Scientist: This site sets a mixed problem. Leucines, methionines and alanines offer a greasy surface, but acidic side chains and an arginine sit among them, and a glycine-rich loop runs alongside. How does one binder satisfy all of that?

Colleague: It has to bury nonpolar side chains where the surface is greasy and place charge only where the target can answer it. The target is a MoaD/ThiS family protein from Pelotomaculum, and the binder is a nanobody. Every structure here is modeled and every binding effect is an estimate from those models; none has been tested in the laboratory.

Scientist: Here are the two chains, numbered sequentially from their first residues.

Target sequence: MIVLELYPPLEFKNGERKKCLAGRPEGVSAANLLEEVLQEINSSSGLACRPEDMLLVVDGRAAGGDFKVMDGQTVKIMLMAMGG

Starting nanobody: QVKLEESGGGLVQAGGSLRLSCAASGRLSSSIRVGWFRQTPGKERELVAAISVSRGSTHYADSVKGRFTISRDNAKSTVYLQMNSLKPEDTAVYYCAAIDWGSSASYWGPGTQVTVSS

In silico complex, binder last:
Amino acid sequence: MIVLELYPPLEFKNGERKKCLAGRPEGVSAANLLEEVLQEINSSSGLACRPEDMLLVVDGRAAGGDFKVMDGQTVKIMLMAMGG
Amino acid sequence: QVKLEESGGGLVQAGGSLRLSCAASGRLSSSIRVGWFRQTPGKERELVAAISVSRGSTHYADSVKGRFTISRDNAKSTVYLQMNSLKPEDTAVYYCAAIDWGSSASYWGPGTQVTVSS
């Protein structure tokens, strides 16, 4: 099980910001995981979030796109904004 | 590989200001995001603020919004954290990190102590 936590203004389809994903025995790259999440967020919210606008932190460690996310880890996903 | 060095830490009274600098060796590529993290003993590092090298977009932790400002000077390969209205709970070791979205690599500085006295 991989735990996803979205920071405002990001929300999953049901309006919640926390979701548990089915386990990935071989892991999943941060980039691939982010693409799955953005597919849901963009389809439900009308936002056009792109991977380059996002920051991922996995269990307190900043993650590059090739970082391998494993079962039992928590992934925090944040939007970086212009002007902020 | 990128080397990072923080500076600007120190002791300051509550309500005061500090400006941290994170100087990178060599040029920061467009895929890099630079973040400031802080850590107190016995706790996990927490993200304070981040900036995209390419776009200049930013993120701030709720605890510092309105008080801290992250900025970049790409010509100097340097990222700054302006910390205003400092509180004792801001006391921590502050680390800068370069997060390369194009790889699995992240690079960390050795950290700089910030101490806010009441």
């Amino acid at each position: 099980m991989i735990v996803l936590e979205l920071y405002p203004p990001l929300e999953f389809k049901n309006g919640e910001r926390k979701k548990c994903l089915a386990g990935r025995p071989e892991g999943v790259s941060a980039a691939n995981l982010l693409e799955e999440v953005l597919q849901e967020i963009n389809s439900s919210s009308g936002l056009a979030c792109r991977p380059e606008d996002m920051l991922l932190v996995v269990d307190g460690r900043a993650a590059g796109g090739d970082f391998k996310v494993m079962d039992g880890q928590t992934v925090k996903i944040m939007l970086m904004a212009m002007g902020g | 590989q990128v080397k990072l060095e923080e500076s600007g830490g120190g002791l300051v009274q509550a309500g005061g200001s500090l400006r941290l600098s994170c100087a990178a060796s060599g040029r920061l590529s467009s895929s890099i995001r630079v973040g400031w993290f802080r850590q107190t003993p016995g706790k996990e590092r927490e993200l304070v603020a981040a900036i995209s090298v390419s776009r200049g977009s930013t993120h701030y932790a709720d605890s510092v919004k309105g008080r801290f400002t992250i900025s970049r000077d790409n010509a100097k390969s340097t990222v700054y954290l302006q910390m205003n209205s400092l509180k004792p709970e801001d006391t921590a070791v502050y680390y800068c990190a370069a997060i390369d979205w194009g790889s699995s690599a992240s690079y960390w500085g050795p950290g700089t102590q910030v101490t806010v006295s009441s």

Colleague: In the starting model, the binder's Trp101, in CDR3, covers target residues Ala30, Ala31, Leu34 and Leu56 and reaches Gly64 and Gly65. CDR2 lies along target Met78 to Met82, and binder Arg55 forms a salt bridge with target Asp53.

Scientist: The first edit is in CDR2: aspartate in place of Ser57, which rests against target Met80, Ala81 and Met82. Is that variant an improvement or a regression over the running best?

Colleague: A regression, by the prediction, so the starting design stays. The model finds no trustworthy placement for the variant, leaving no new contacts to read. A likely reason is that a negative charge suits this largely nonpolar patch poorly, with target Asp53 nearby.

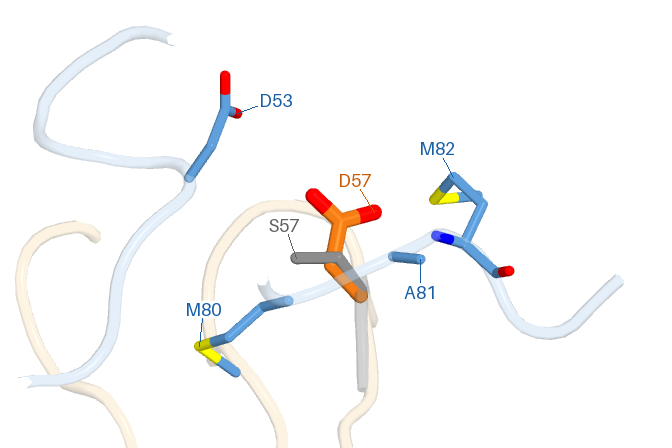
Aspartate in place of Ser57, with the old side chain gray, the new one orange, and target Asp53, Met80, Ala81 and Met82 blue. Each close-up shows one of several predicted models, with close polar atoms joined by dashes; the description keeps to bonds found in a majority of the models.

Scientist: Next round: the same aspartate in place of Ser57, now with arginine in place of Ser52, a CDR2 residue that makes only marginal contact with target Met80. How would you describe the impact on binding?

Colleague: Positive, most likely, and the pair becomes the running best. Arg52 now forms a salt bridge with target Asp53 and hydrogen-bonds to the backbone of target Glu52. Asp57 still rests against Met80, Ala81 and Met82, though it sits near the like-charged Asp53. Since aspartate alone is predicted to hurt, the arginine probably offsets its cost, but arginine alone is untried.

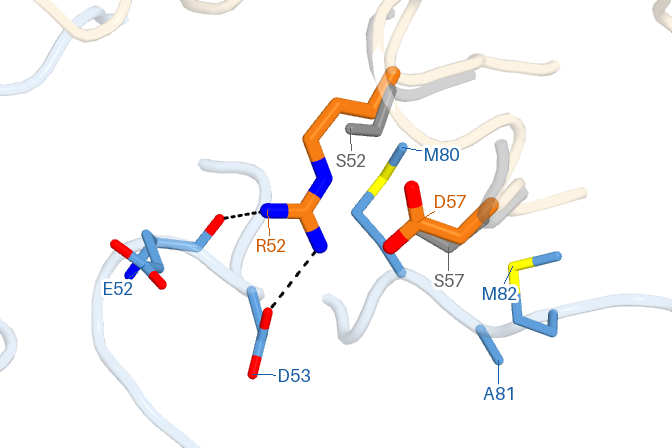
Aspartate in place of Ser57 and arginine in place of Ser52, shown with target Glu52, Asp53, Met80, Ala81 and Met82.

Scientist: Now isoleucine in place of Thr58, also in CDR2. The threonine pairs backbone to backbone with target Ala81. Does the edit improve or worsen binding?

Colleague: It improves it, according to the models, and is carried forward. The backbone pairing with Ala81 survives, and the isoleucine side chain adds contact with target Gly84. The larger nonpolar side chain probably suits this edge better than threonine did.

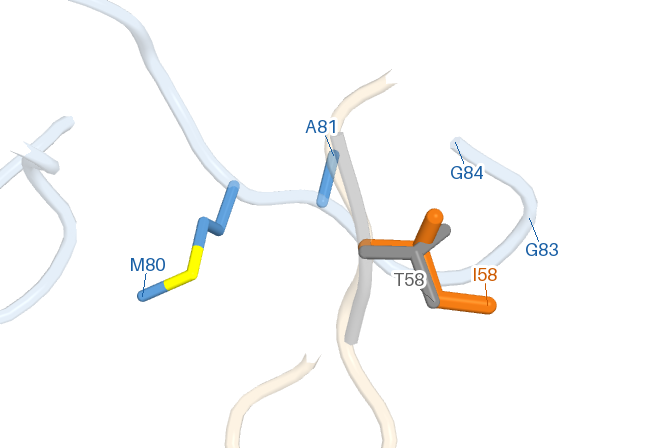
Isoleucine in place of Thr58, shown with target Met80, Ala81, Gly83 and Gly84.

Scientist: The next round has four edits: asparagine in place of Arg33 in CDR1, isoleucine in place of Asp57, arginine in place of Gly102 and phenylalanine in place of Ser103. How would binding shift?

Colleague: It would likely weaken, and by a large margin; the running best stays. Arg33 had hydrogen-bonded to the backbone of target Glu52 and lain against Met80, while Ser103 had paired through its backbone with target Gly65 and Asp66. The variant has no reliable pose, so its contacts are unknown. Losing the positive charge beside acidic Glu52 may contribute, but the four effects can't be separated.

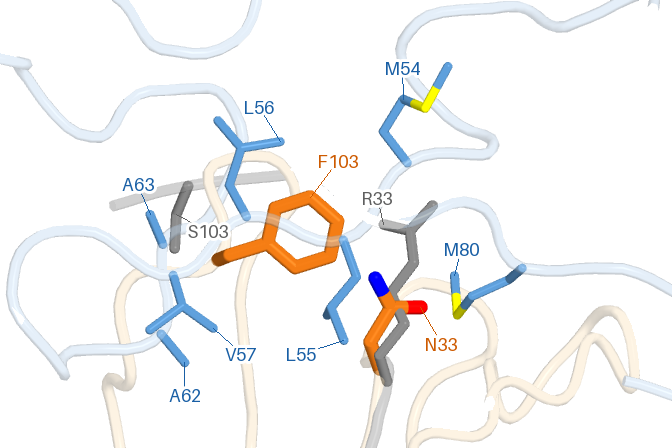
Phenylalanine in place of Ser103 and asparagine in place of Arg33, laid onto the earlier design's pose, with target Met54, Leu55, Leu56, Val57, Ala62, Ala63 and Met80.

Scientist: True or false: with alanine in place of Gly102 and glycine in place of Ser104, both in CDR3, the binder no longer binds as well as the running best?

Colleague: True, it is predicted to bind far less well, and neither edit is kept. Ser104 had rested against target Asp66; Gly104 keeps only marginal contact there. Ala102 stays as peripheral as the glycine was. Trp101 also loses its contact with Ala31 while gaining one with Leu56. The missing serine side chain is a plausible part of the loss, though the alanine may share it.

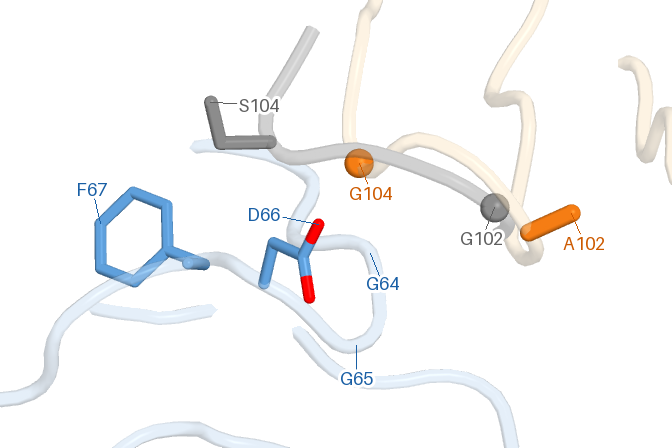
Glycine in place of Ser104 and alanine in place of Gly102, shown with target Gly64, Gly65, Asp66 and Phe67.

Scientist: Same loop: asparagine in place of Gly102 with tyrosine in place of Ser103. An improvement or a regression?

Colleague: A regression in the modeled ranking, plain rather than large, so the running best is unchanged. Ser103's backbone hydrogen bonds to target Gly65 and Asp66 disappear, and Tyr103 makes only slight contact with that loop. Tyrosine's bulk probably disturbs the pairing, but Asn102 changed too.

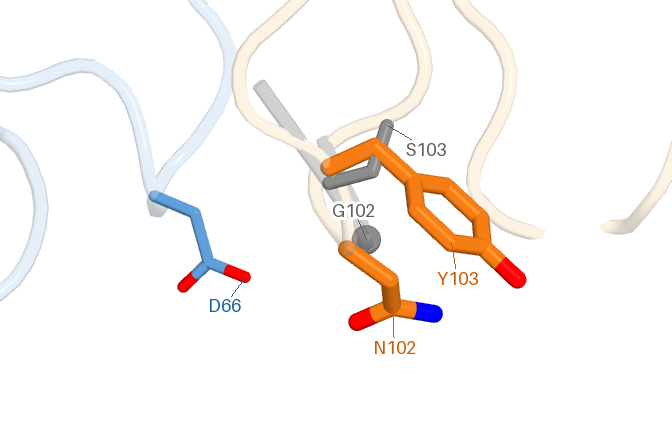
Tyrosine in place of Ser103 and asparagine in place of Gly102, shown with target Asp66.

Scientist: What about one edit in CDR2, lysine in place of Arg55? The arginine holds the salt bridge with target Asp53 while sitting close to target Arg50. How would you describe the impact?

Colleague: Negligible, most likely; the arginine stays in the running best. Lys55 loses the salt bridge with Asp53 and remains near the like-charged Arg50. Arg52 already pairs with Asp53, which may be why the loss matters so little.

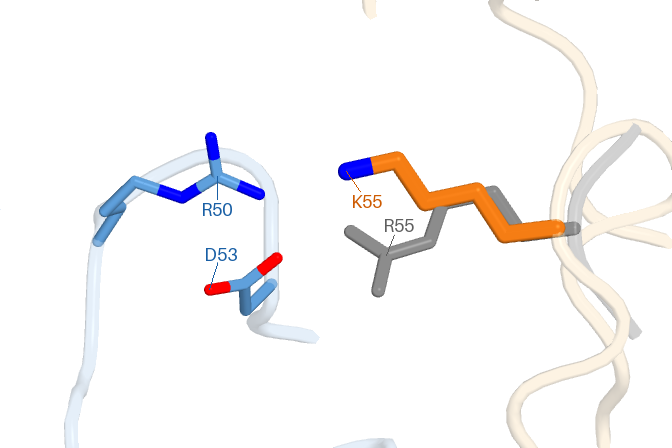
Lysine in place of Arg55, shown with target Arg50 and Asp53.

Scientist: Another set of four: valine in place of Gly56, glutamine in place of Ile58, asparagine in place of Ser103 and valine in place of Ser104. Does this improve or worsen binding?

Colleague: It worsens it, by a large predicted margin, and nothing carries forward. Ile58 had touched Gly84, and Ser104 had rested against Asp66, while Gly56 lay at the fringe near target Met82. No dependable pose emerges to show what replaces them. Polar glutamine in a nonpolar residue's place is one plausible cost among four edits.

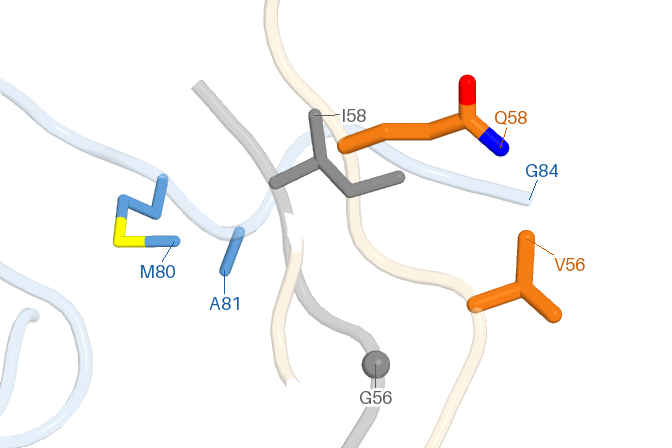
Glutamine in place of Ile58 and valine in place of Gly56, shown with target Met80, Ala81 and Gly84.

Scientist: Now a single CDR3 edit, isoleucine in place of Ser106. The serine only grazes target Ala62. How would binding shift?

Colleague: It would probably weaken a great deal, so Ser106 remains. The contacts don't explain this: isoleucine beside an alanine looks chemically reasonable, yet the model can't place the variant with confidence.

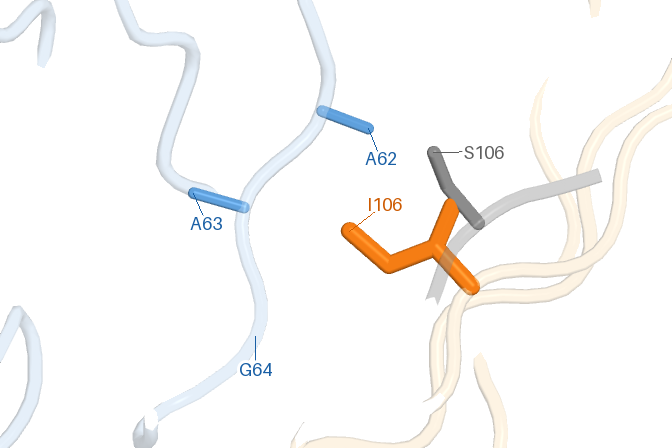
Isoleucine in place of Ser106, shown with target Ala62, Ala63 and Gly64.

Scientist: True or false: with phenylalanine in place of Arg55, tyrosine in place of Gly56, asparagine in place of Asp100 and aspartate in place of Ser103, the binder binds less well than the running best?

Colleague: True, far less well by the estimate, and the running best holds. Arg55's salt bridge with Asp53 and Ser103's backbone pairing with Gly65 and Asp66 were the main contacts at stake; Asp100 only skirted Gly64 and Gly65. The new pose is unreliable. An aspartate at 103 would bring negative charge towards target Asp66, a likely problem, but no edit can be singled out.

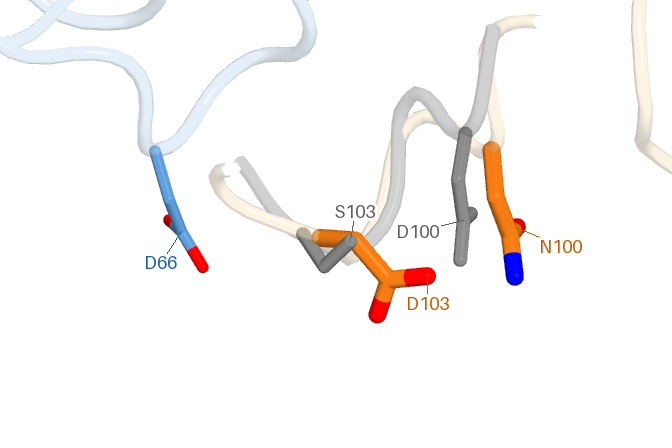
Aspartate in place of Ser103 and asparagine in place of Asp100, shown with target Asp66.

Scientist: Back to CDR2, with threonine in place of Asp57 and threonine in place of Ile58. Improvement or regression?

Colleague: A regression, and a large one as modeled; both original residues stay. Asp57 had rested against Met80, Ala81 and Met82, and Ile58 against Gly84. No trustworthy pose shows the new contacts. The threonine at 58 undoes an edit whose predicted gain was only plain, so the threonine at 57 probably adds to the loss.

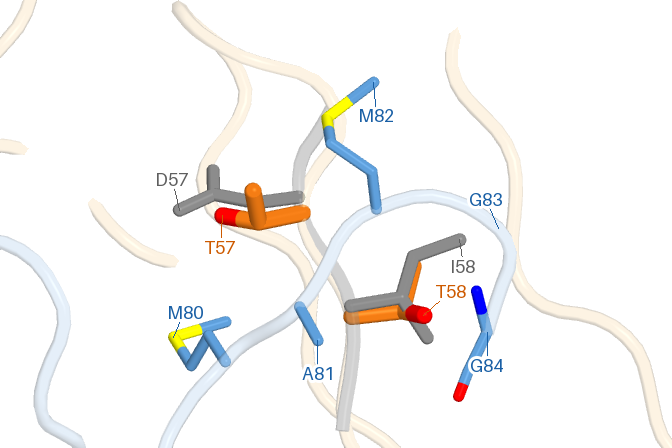
Threonine in place of Asp57 and threonine in place of Ile58, shown with target Met80, Ala81, Met82, Gly83 and Gly84.

Scientist: Arginine in place of Ser103 comes next, by itself. How would you describe its impact?

Colleague: Negative, most likely, and strongly so; Ser103 is retained. The backbone hydrogen bonds to Gly65 and Asp66 vanish, and Arg103 finds no steady partner on the target. Its charge might have suited Asp66, but its size and length probably don't suit this tight stretch of loop.

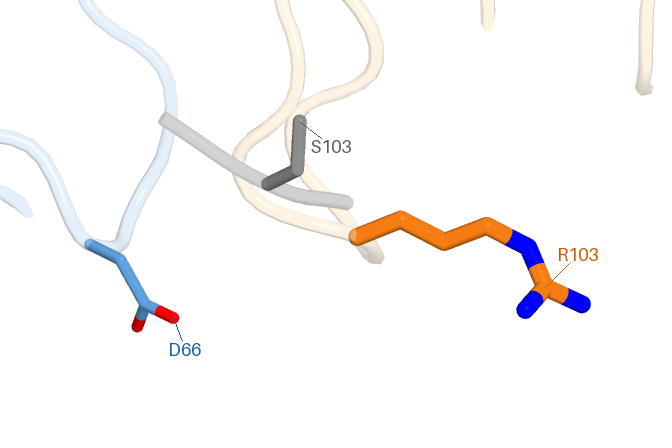
Arginine in place of Ser103, shown with target Asp66.

Scientist: The following round has threonine in place of Asp57 and arginine in place of Trp101. Does it improve or worsen binding?

Colleague: It worsens it, with a large predicted loss, so Trp101 and Asp57 stay. In the running best, Trp101 touches Ala31, Leu34, Pro51, Glu52, Gly64 and Gly65 and pairs through its backbone with Gly65. The variant's pose can't be trusted. Replacing a broad aromatic with a charged side chain beside Ala31 and Leu34 is a likely cost, though Thr57 came along with it.

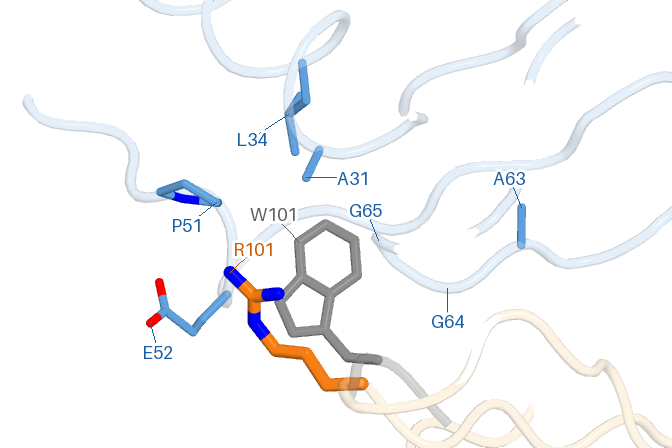
Arginine in place of Trp101, shown with target Ala31, Leu34, Pro51, Glu52, Ala63, Gly64 and Gly65.

Scientist: And histidine in place of Asp100, a CDR3 residue at the margin near Gly64 and Gly65? How would binding shift?

Colleague: It would probably weaken sharply, so the aspartate stays. His100 has the same marginal contacts. The visible losses are elsewhere: Ser103 drops its backbone bonds to Gly65 and Asp66, and Ile58 leaves Gly84. Position 100 may matter for how the loop sits rather than for direct contact.

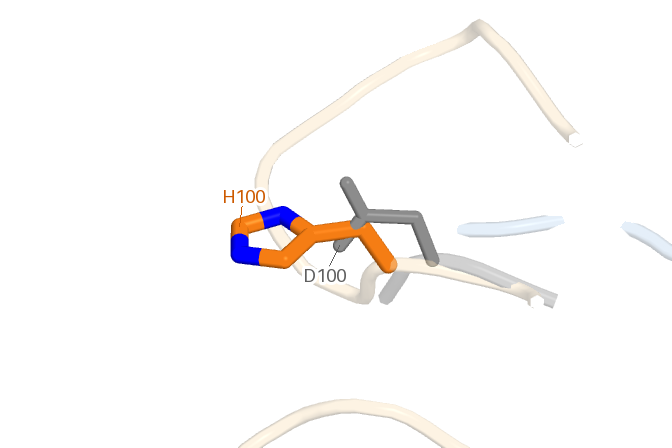
Histidine in place of Asp100, with no target residue close enough to be drawn.

Scientist: True or false: with lysine in place of Arg52, glutamine in place of Ile58, arginine in place of Asp100 and tyrosine in place of Gly102, the binder falls short of the running best?

Colleague: True, far short on the predicted ranking; all four are dropped. Arg52 had held the Asp53 salt bridge, bonded to the Glu52 backbone and lain against Met80. No reliable pose shows whether Lys52 keeps any of that. Asp100 and Ile58 also do poorly in other predictions, so the lysine can't be blamed on its own.

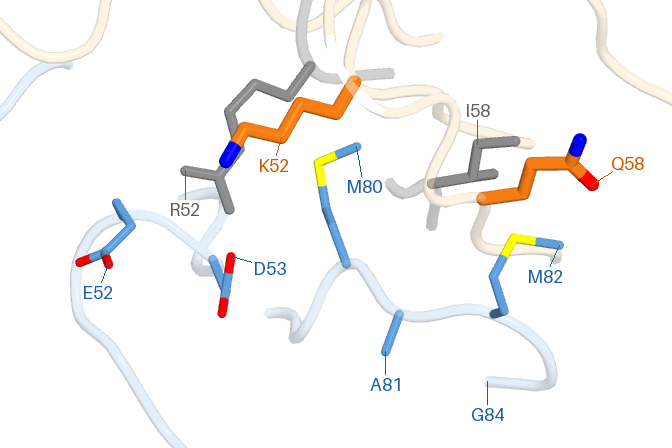
Lysine in place of Arg52 and glutamine in place of Ile58, shown with target Glu52, Asp53, Met80, Ala81, Met82 and Gly84.

Scientist: The next combination is lysine in place of Arg33, lysine in place of Arg55, tryptophan in place of His59 and isoleucine in place of Ser106. The histidine touches Met78 and Met80 and hydrogen-bonds to the backbone of target Leu79. Improvement or regression?

Colleague: An improvement, and a large one by the prediction; all four become part of the running best. Lys33 hydrogen-bonds to the backbones of Glu52 and Met54 and rests against Leu55 and Met80. Trp59 gives up the Leu79 bond but covers target Tyr7 and Met78. Ile106 now settles against Ala62, although the same edit alone was predicted to be harmful, so its value seems to depend on its surroundings. More nonpolar and aromatic contact is the likely theme, but the gain belongs to the set. Lys55 alone looked neutral earlier.

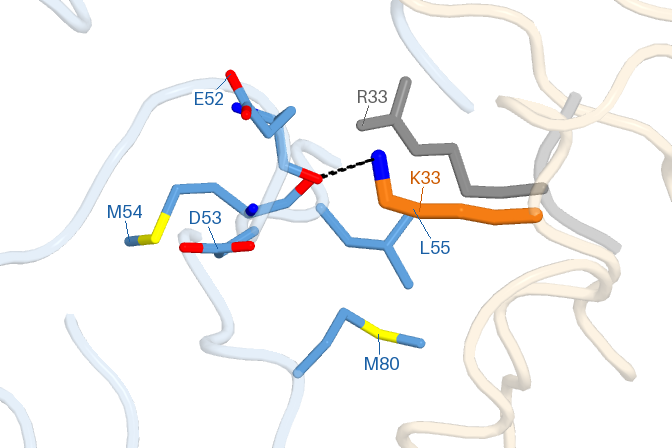
Lysine in place of Arg33, shown with target Glu52, Asp53, Met54, Leu55 and Met80.

Scientist: From that design, take arginine in place of Lys55 and alanine in place of Ser104. How would you describe the impact?

Colleague: Negative, most likely, and large, so Lys55 and Ser104 stay. Arg55 regains the salt bridge with Asp53, yet the variant still falls. In the running best, Ser104's side chain hydrogen-bonds to the backbones of Gly65 and Asp66; Ala104 keeps only contact with Asp66. Losing that polar group is the likelier cause, though the edits weren't separated.

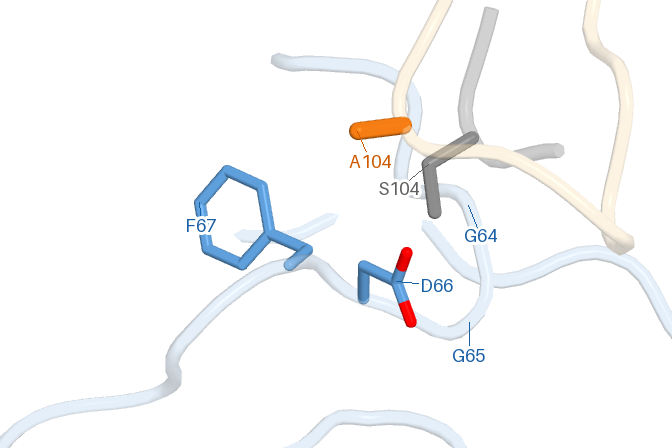
Alanine in place of Ser104, shown with target Gly64, Gly65, Asp66 and Phe67.

Scientist: Now histidine in place of Trp59 and phenylalanine in place of Trp101. Does that improve or worsen binding?

Colleague: It worsens it, by a wide modeled margin, and both tryptophans stay. Phe101 keeps most of the old contacts, including the backbone bond to Gly65, but loses Ala63. His59 keeps Met78 and loses Tyr7. Smaller aromatic side chains probably cover this surface less fully; which edit costs more is unclear.

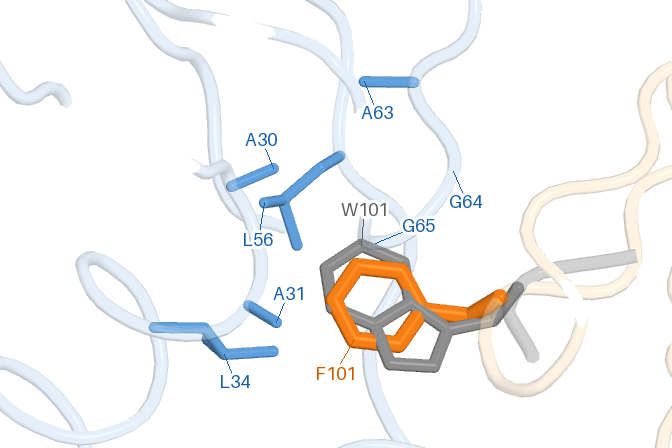
Phenylalanine in place of Trp101, shown with target Ala30, Ala31, Leu34, Leu56, Ala63, Gly64 and Gly65.

Scientist: And arginine in place of Lys33, tyrosine in place of Arg52, proline in place of Asp57 and isoleucine in place of Trp101? How would binding shift?

Colleague: It would likely weaken greatly, leaving the running best in place. The edits put at risk Lys33's bonds to Glu52 and Met54, Arg52's salt bridge with Asp53 and Trp101's broad contact. The pose is too uncertain to show what survives. Tyrosine can't replace arginine's positive charge beside Asp53, a probable cost, but the four edits are entangled.

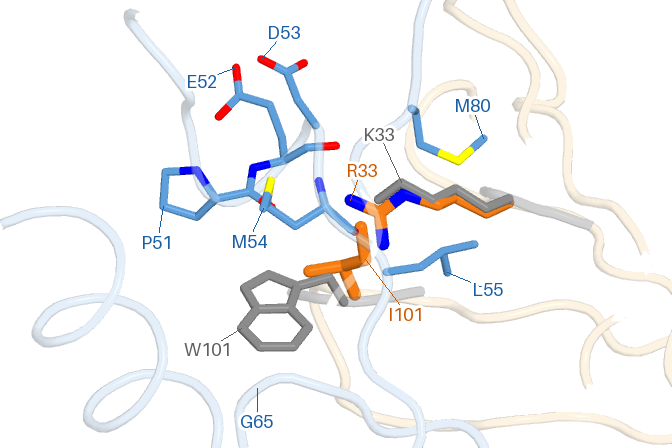
Isoleucine in place of Trp101 and arginine in place of Lys33, laid onto the earlier design's pose, with target Pro51, Glu52, Asp53, Met54, Leu55, Gly65 and Met80.

Scientist: Which design stands as the overall best?

Colleague: The one with Lys33, Arg52, Lys55, Asp57, Ile58, Trp59 and Ile106. It is predicted to bind far better than the starting nanobody, and its modeled interface is confident.

Overall best nanobody: QVKLEESGGGLVQAGGSLRLSCAASGRLSSSIKVGWFRQTPGKERELVAAIRVSKGDIWYADSVKGRFTISRDNAKSTVYLQMNSLKPEDTAVYYCAAIDWGSSAIYWGPGTQVTVSS

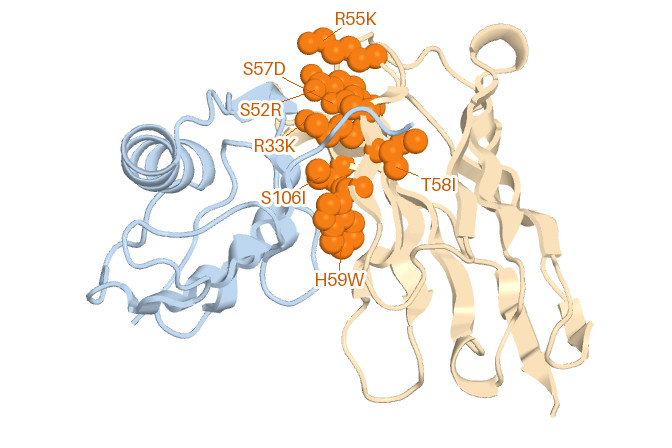
The whole final complex, with the target pale blue, the binder pale orange, and side chains that differ from the start as orange spheres.

Scientist: So what does this target want from a binder?

Colleague: The predictions favor a broad aromatic at 101, against Ala30, Ala31, Leu34 and Leu56. Arginine, phenylalanine and isoleucine there all appear in losing sets, though never alone. They also favor tryptophan at 59, near Tyr7 and Met78, and isoleucine at 58, by Ala81.

Scientist: And the charged positions?

Colleague: A positive side chain at 52 suits Asp53, with arginine the one supported choice. Lysine at 33 reaches the Glu52 and Met54 backbones, while position 55 seems to tolerate either arginine or lysine. Aspartate at 57 looks useful only alongside Arg52; alone it is predicted to hurt.

Scientist: What should a designer avoid?

Colleague: Changes in CDR3 near Gly65 and Asp66. Position 103 favors serine: arginine alone is predicted to do badly, and the other replacements fell in company. Position 104 also favors serine, whose small polar side chain bonds to that loop in the final model. Keep Asp100, even though its direct contact is slight. Treat isoleucine at 106 as conditional, because it is predicted to fail alone and succeed only within the winning set.